A phenylalanine on a short helix, with a histidine and several positively charged side chains nearby, marks this site on a single-strand binding protein family member from Yersinia. The binder is a helical miniprotein of 82 residues. Every structure and every effect on binding described here is computed, and none has been measured.

The target sequence: MFAHNNVTLIGNLGGDRKIKTNEHTGEIVGLTLSLGVSKRIPDPNNEGQWIDGADWFQLFISSKNRSFEFLKKHALKGTMITVAGYLRRETWDSKTRKDENGNPMQDSRLDVAPTDIKILRFAKVQDNETPPVDPAEEETASDGQQHGDAGLPTQSPEEQNQADEHYSQNL

The starting binder: NADDADSEAFRRIRRALIRIVIELLRNDPDLTRREREFLRDALQALEAGGLSPDLIAEYATTVVFLIIILLERRARRRRRRQ

That phenylalanine is the target's Phe70, and the binder faces it with its second and third helices. Each variant is built on the working design, meaning the best one so far, and compared with it.

Q: Binder Asp54, in helix 3, rests against the target's Arg66. What does D54G do?

A: It is predicted to impair binding. Glycine makes no lasting contact, and binder Glu58 stops packing against target Ser67. The aspartate probably helps seat this end of the helix beside a positively charged loop.

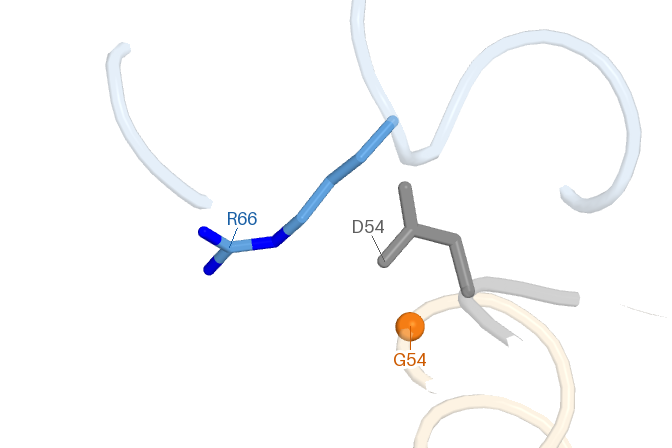
D54G beside target Arg66, with the old side chain in gray, the new residue in orange and the target in blue. Here and below, any dashes link polar atoms that lie close in one sampled model; the text goes by what most predictions agree on, which may be fewer bonds.

Q: Binder Arg34 touches target Leu76 and Val125, while Tyr59 lies against target Phe70 and His74. Binder Glu58 also meets Phe70, hydrogen-bonds to target Ser67 and pairs with target Lys118. How do R34K, E58V and Y59H fare together?

A: The result is a large predicted loss, with no reliable placement of the binder. Valine cannot make glutamate's polar bonds, which may contribute, but the three effects cannot be separated.

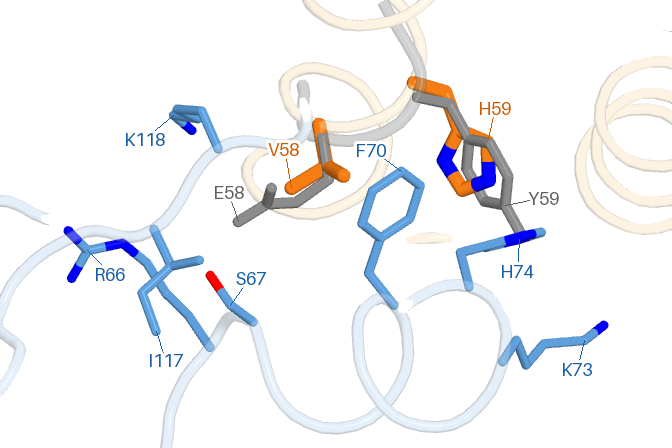
E58V and Y59H overlaid on the earlier pose, near target Ser67, Phe70, His74 and Lys118.

Q: Binder Leu55, in helix 3, sits against target Phe70. What happens with the aromatic substitution L55F?

A: Predicted binding is sharply reduced, and the binder's position becomes uncertain. Both side chains are hydrophobic, so the ring's size or shape is the likely problem.

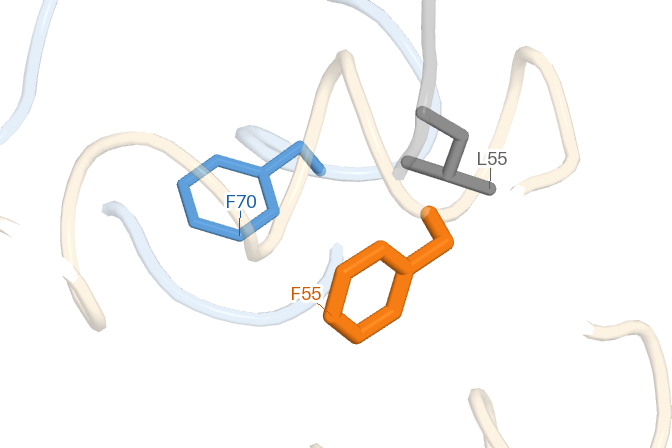
L55F overlaid on the earlier pose, beside target Phe70.

Q: From helix 2, binder Arg34 reaches target Leu76 and Val125. What comes of R34W?

A: It is expected to reduce affinity. The binder shifts, and tryptophan meets target Ala123 instead. A rigid ring may be unable to follow the path of arginine's flexible chain.

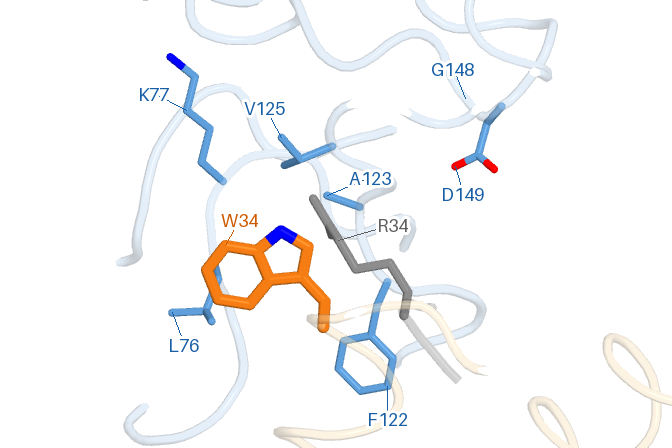
R34W among target Leu76, Phe122, Ala123 and Val125.

Q: Binder Phe38 nestles among target Phe70, His74 and Phe122, and binder Glu35 just grazes Phe122. In helix 3, Phe65 covers target Leu120. What is the effect of E35I, F38W and F65Q?

A: The set is predicted to be very harmful, leaving no dependable model of the complex. Tryptophan could crowd the aromatic cluster and glutamine could weaken a hydrophobic contact, though no substitution is tested alone.

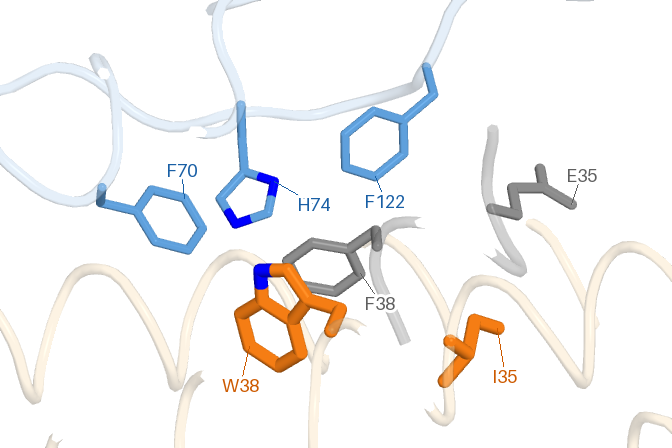
F38W and E35I overlaid on the earlier pose, with target Phe70, His74 and Phe122.

Q: Back at binder Asp54, next to target Arg66, what does the hydrophobic D54L do?

A: It is predicted to impair binding severely, and no convincing arrangement emerges. Since glycine and leucine both fall short, the negative charge may matter here, with leucine's greasy bulk perhaps adding a further cost.

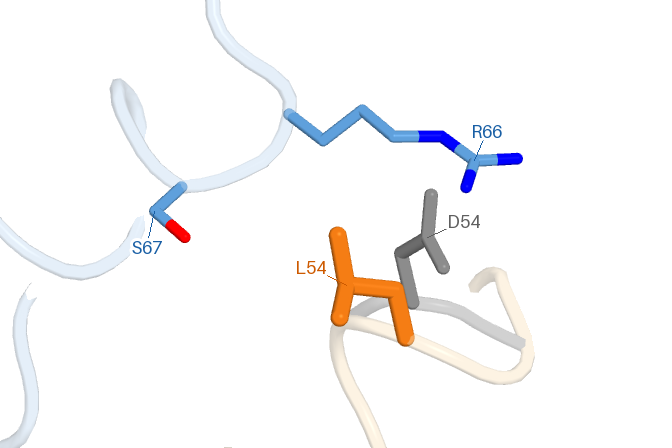
D54L near target Arg66 and Ser67.

Q: Binder Arg33 touches target Val125. Binder Asp41 forms a salt bridge with target Lys73 and a hydrogen bond with His74, and binder Glu58 does likewise with target Lys118 and Ser67. What follows from R33A, D41Y and E58K?

A: Predicted binding falls steeply, and the new contacts cannot be trusted. Placing a lysine near the target's Lys118 and Arg66 plausibly causes repulsion, but the blame cannot be assigned to one substitution.

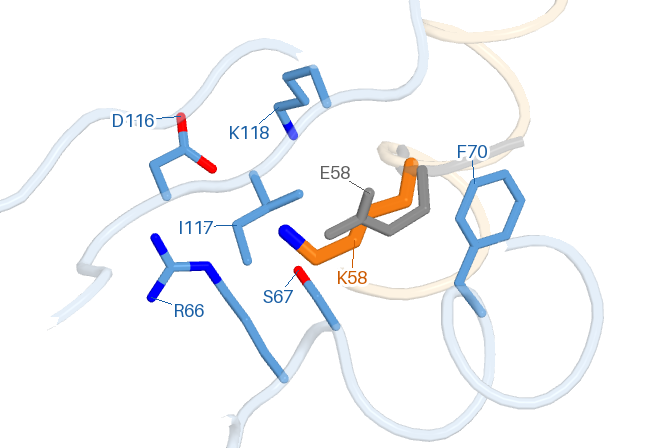
E58K overlaid on the earlier pose, near target Arg66, Ser67, Phe70 and Lys118.

Q: Binder Phe38 contacts the rings of target Phe70, His74 and Phe122. How does F38R fare?

A: A large predicted loss follows, and the binder has no well-defined position. This aromatic patch probably needs a nonpolar ring and offers little compensation for burying a charge.

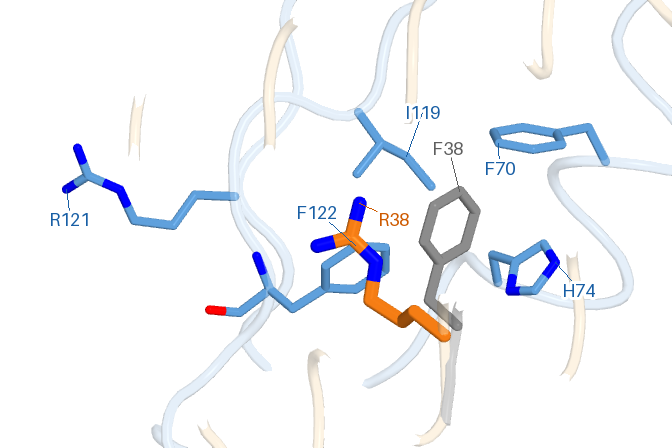
F38R overlaid on the earlier pose, among target Phe70, His74, Arg121 and Phe122.

Q: Binder Ala45, in helix 2, has no consistent contact with the target. What does A45D do?

A: It is predicted to improve binding. The binder shifts, and the aspartate forms a salt bridge with target Lys73. The gain likely comes from this charge pair, which alanine cannot offer. A45D joins the working design.

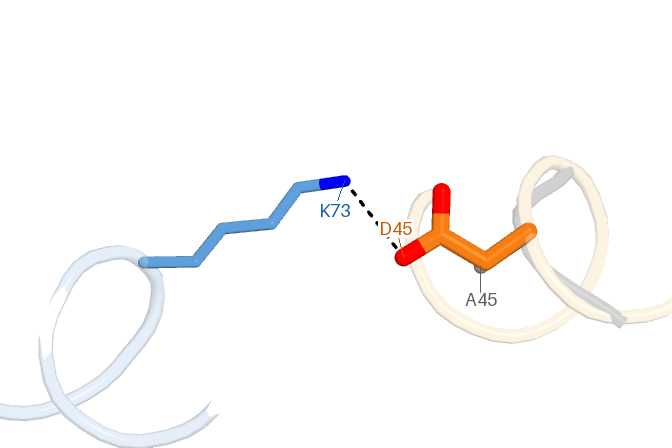
A45D beside target Lys73, with the previous binder overlaid on the new pose.

Q: Binder Arg19 in helix 1 and Arg40 in helix 2 make no regular target contact, and Arg73 in helix 3 only brushes target Lys124. What about R19F, R40T and R73E?

A: Together they are predicted to be harmful. None of the new side chains engages the target, so the contacts do not explain the loss.

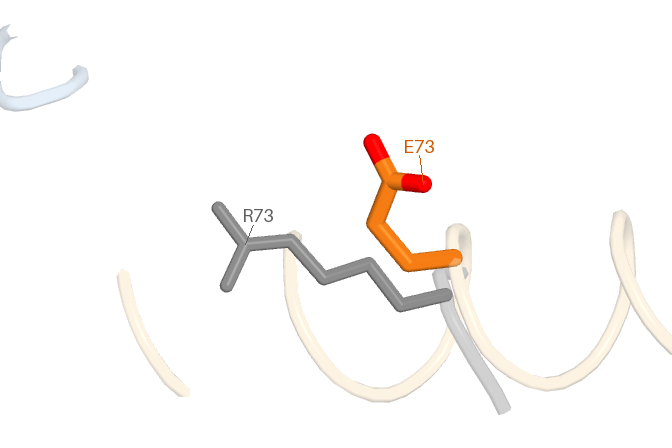
R73E with the previous binder overlaid on the new pose, and no target residue near enough to draw.

Q: Binder Glu58 lies against target Phe70 and bonds with target Ser67 and Lys118. What happens when E58D shortens it by one carbon?

A: The substitution is expected to enhance affinity. Aspartate keeps those partners and adds a salt bridge to target Arg66. As the binder moves, its Thr62 gains a hydrogen bond to the backbone of target Ile119, while its Asp41 stops packing against target Lys73. The shorter acid may let helix 3 settle more snugly. E58D is carried forward.

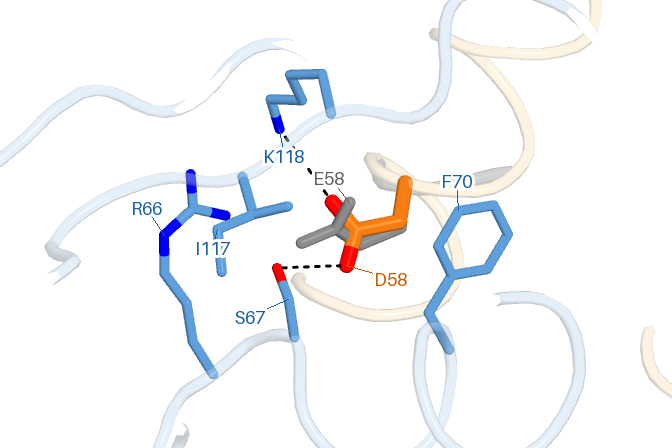
E58D among target Arg66, Ser67, Phe70 and Lys118.

Q: Binder Asp41 now touches target His74, binder Gln44 has no stable partner, and binder Thr61 leans on target Lys118. What do D41Y, Q44A and T61E do?

A: Predicted binding is improved, and all three enter the working design. In a shifted pose, the tyrosine spreads across target Lys73, His74, Tyr167 and Leu171, while the alanine stays out of contact. Binder Glu61 forms a salt bridge with Lys118 as binder Asp58 loses its own. Broader packing or the new charge pair could be responsible, but neither is isolated. D41Y also appeared in the steep predicted loss with R33A and E58K, a reminder that a group's outcome need not apply to each member.

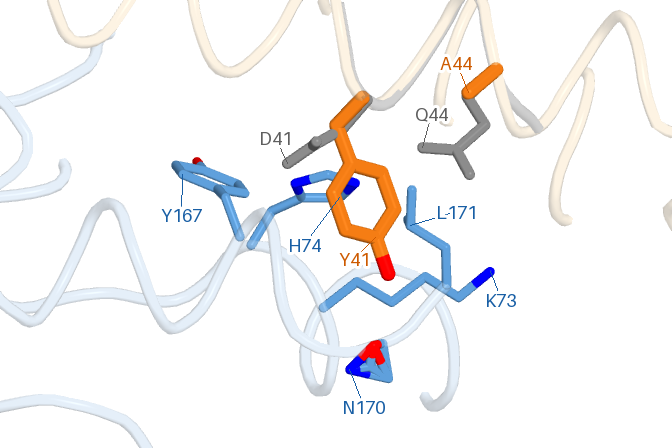
D41Y and Q44A near target Lys73, His74, Tyr167 and Leu171, with the previous binder overlaid on the new pose.

Q: Binder Arg33 now pairs with target Asp164, and binder Glu37 sits near that same acid while touching target Tyr167. Binder Asp58 hydrogen-bonds to target Ser67 and meets Phe70. How do R33Q, E37S and D58H fare?

A: They are expected to reduce affinity greatly, and the complex cannot be modelled with confidence. Every variant that removes the acid at binder position 58 has fared badly, which suggests it matters. Each had other substitutions too, however, and this one also gives up Arg33's salt bridge.

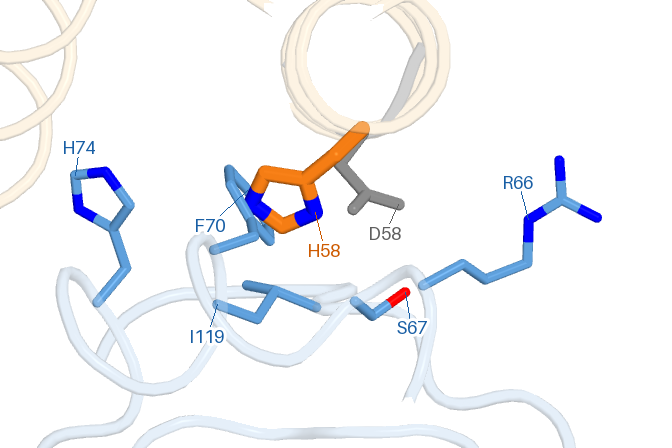
D58H overlaid on the earlier pose, near target Arg66, Ser67 and Phe70.

Q: Binder Glu37, in helix 2, touches target Tyr167 and lies close to the like charge of target Asp164. What does the charge reversal E37K do?

A: Predicted binding is essentially unchanged, so the working design keeps glutamate. The binder shifts, and lysine forms a salt bridge with target Asp127 and touches target Leu171. It may simply trade one modest set of contacts for another.

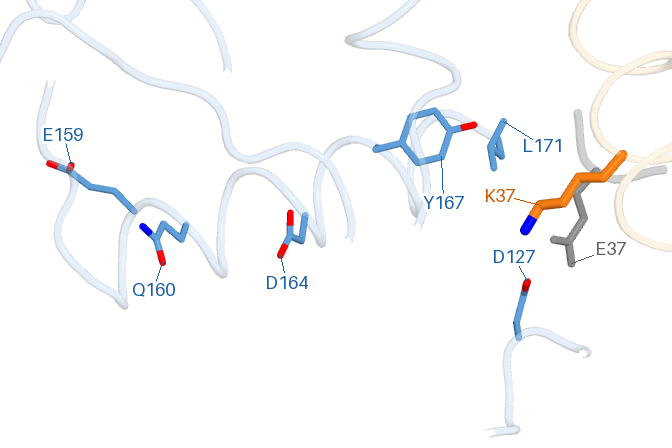
E37K with target Asp127, Asp164, Tyr167 and Leu171.

Q: Binder Leu55 still rests on target Phe70. What does L55F do in the current working design?

A: Once more it is predicted to be very harmful. This time the ring can be placed, against target Glu69, Phe70 and Lys73, but packing is lost between binder Asp58 and target Ser67, and between binder Thr62 and Phe70. The larger residue appears to make its contacts at its neighbors' expense.

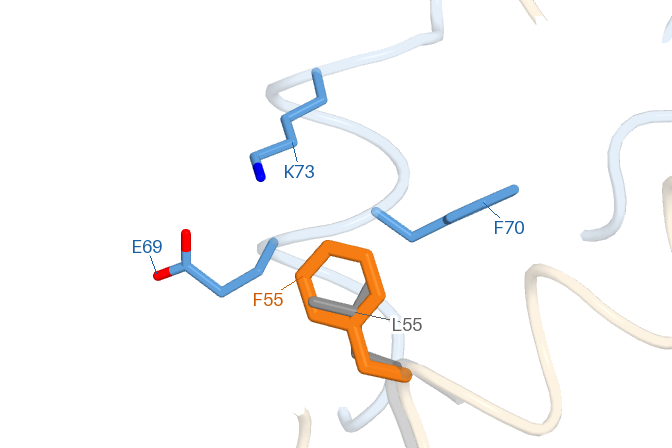
L55F beside target Glu69, Phe70 and Lys73.

Q: What if E37I replaces binder Glu37, near target Asp164 and Tyr167, with a nonpolar side chain?

A: The substitution is predicted to be harmless but brings no clear gain, and it is not kept. Isoleucine makes no persistent contact. With an acid, a base and a hydrophobe faring alike, this position probably contributes little.

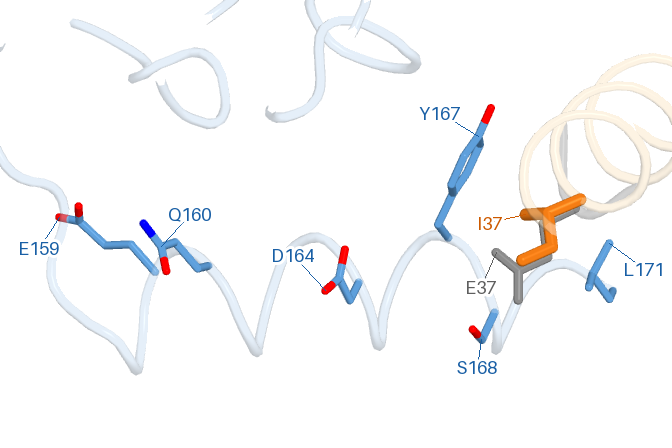
E37I near target Asp164, Tyr167 and Leu171.

The best design overall carries D41Y, Q44A, A45D, E58D and T61E. Its predicted binding is greatly improved over the start, and its interface is modelled with confidence.

The final binder: NADDADSEAFRRIRRALIRIVIELLRNDPDLTRREREFLRYALADLEAGGLSPDLIADYAETVVFLIIILLERRARRRRRRQ

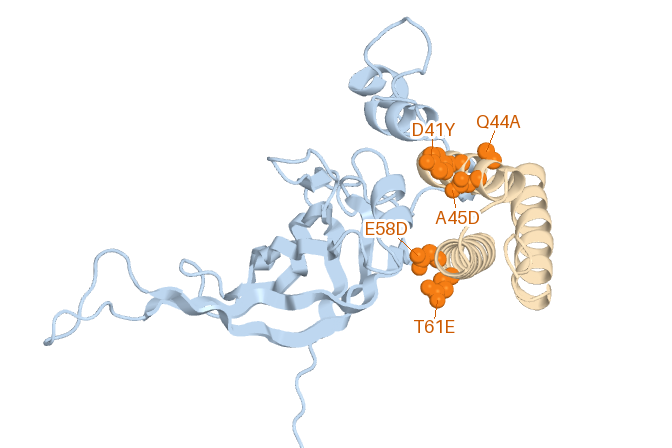
The final complex, with the target in pale blue, the binder in pale orange and the side chains that differ from the start as orange spheres.

The predictions favor a binder that fits closely around the target's Phe70, His74 and Phe122. On the binder, that means a phenyl ring at position 38 and leucine rather than phenylalanine at 55, alongside Tyr59 and Thr62, which add hydrogen bonds to target His74 and the Ile119 backbone. Binder Phe65 and Ile69 continue the packing along target Leu120 and Arg121, and a tyrosine at 41, favored as part of a group, extends it to target Tyr167 and Leu171.

Around that core, the predictions favor binder acids facing the target's basic and polar residues: Asp45 at Lys73, Asp54 at Arg66, the short Asp58 at Ser67 and, less certainly, Glu61 at Lys118. Binder position 37 tolerates varied chemistry. The changes to avoid are arginine at 38, an aromatic ring at 55, tryptophan at 34, and loss of the acid at 54 and probably at 58.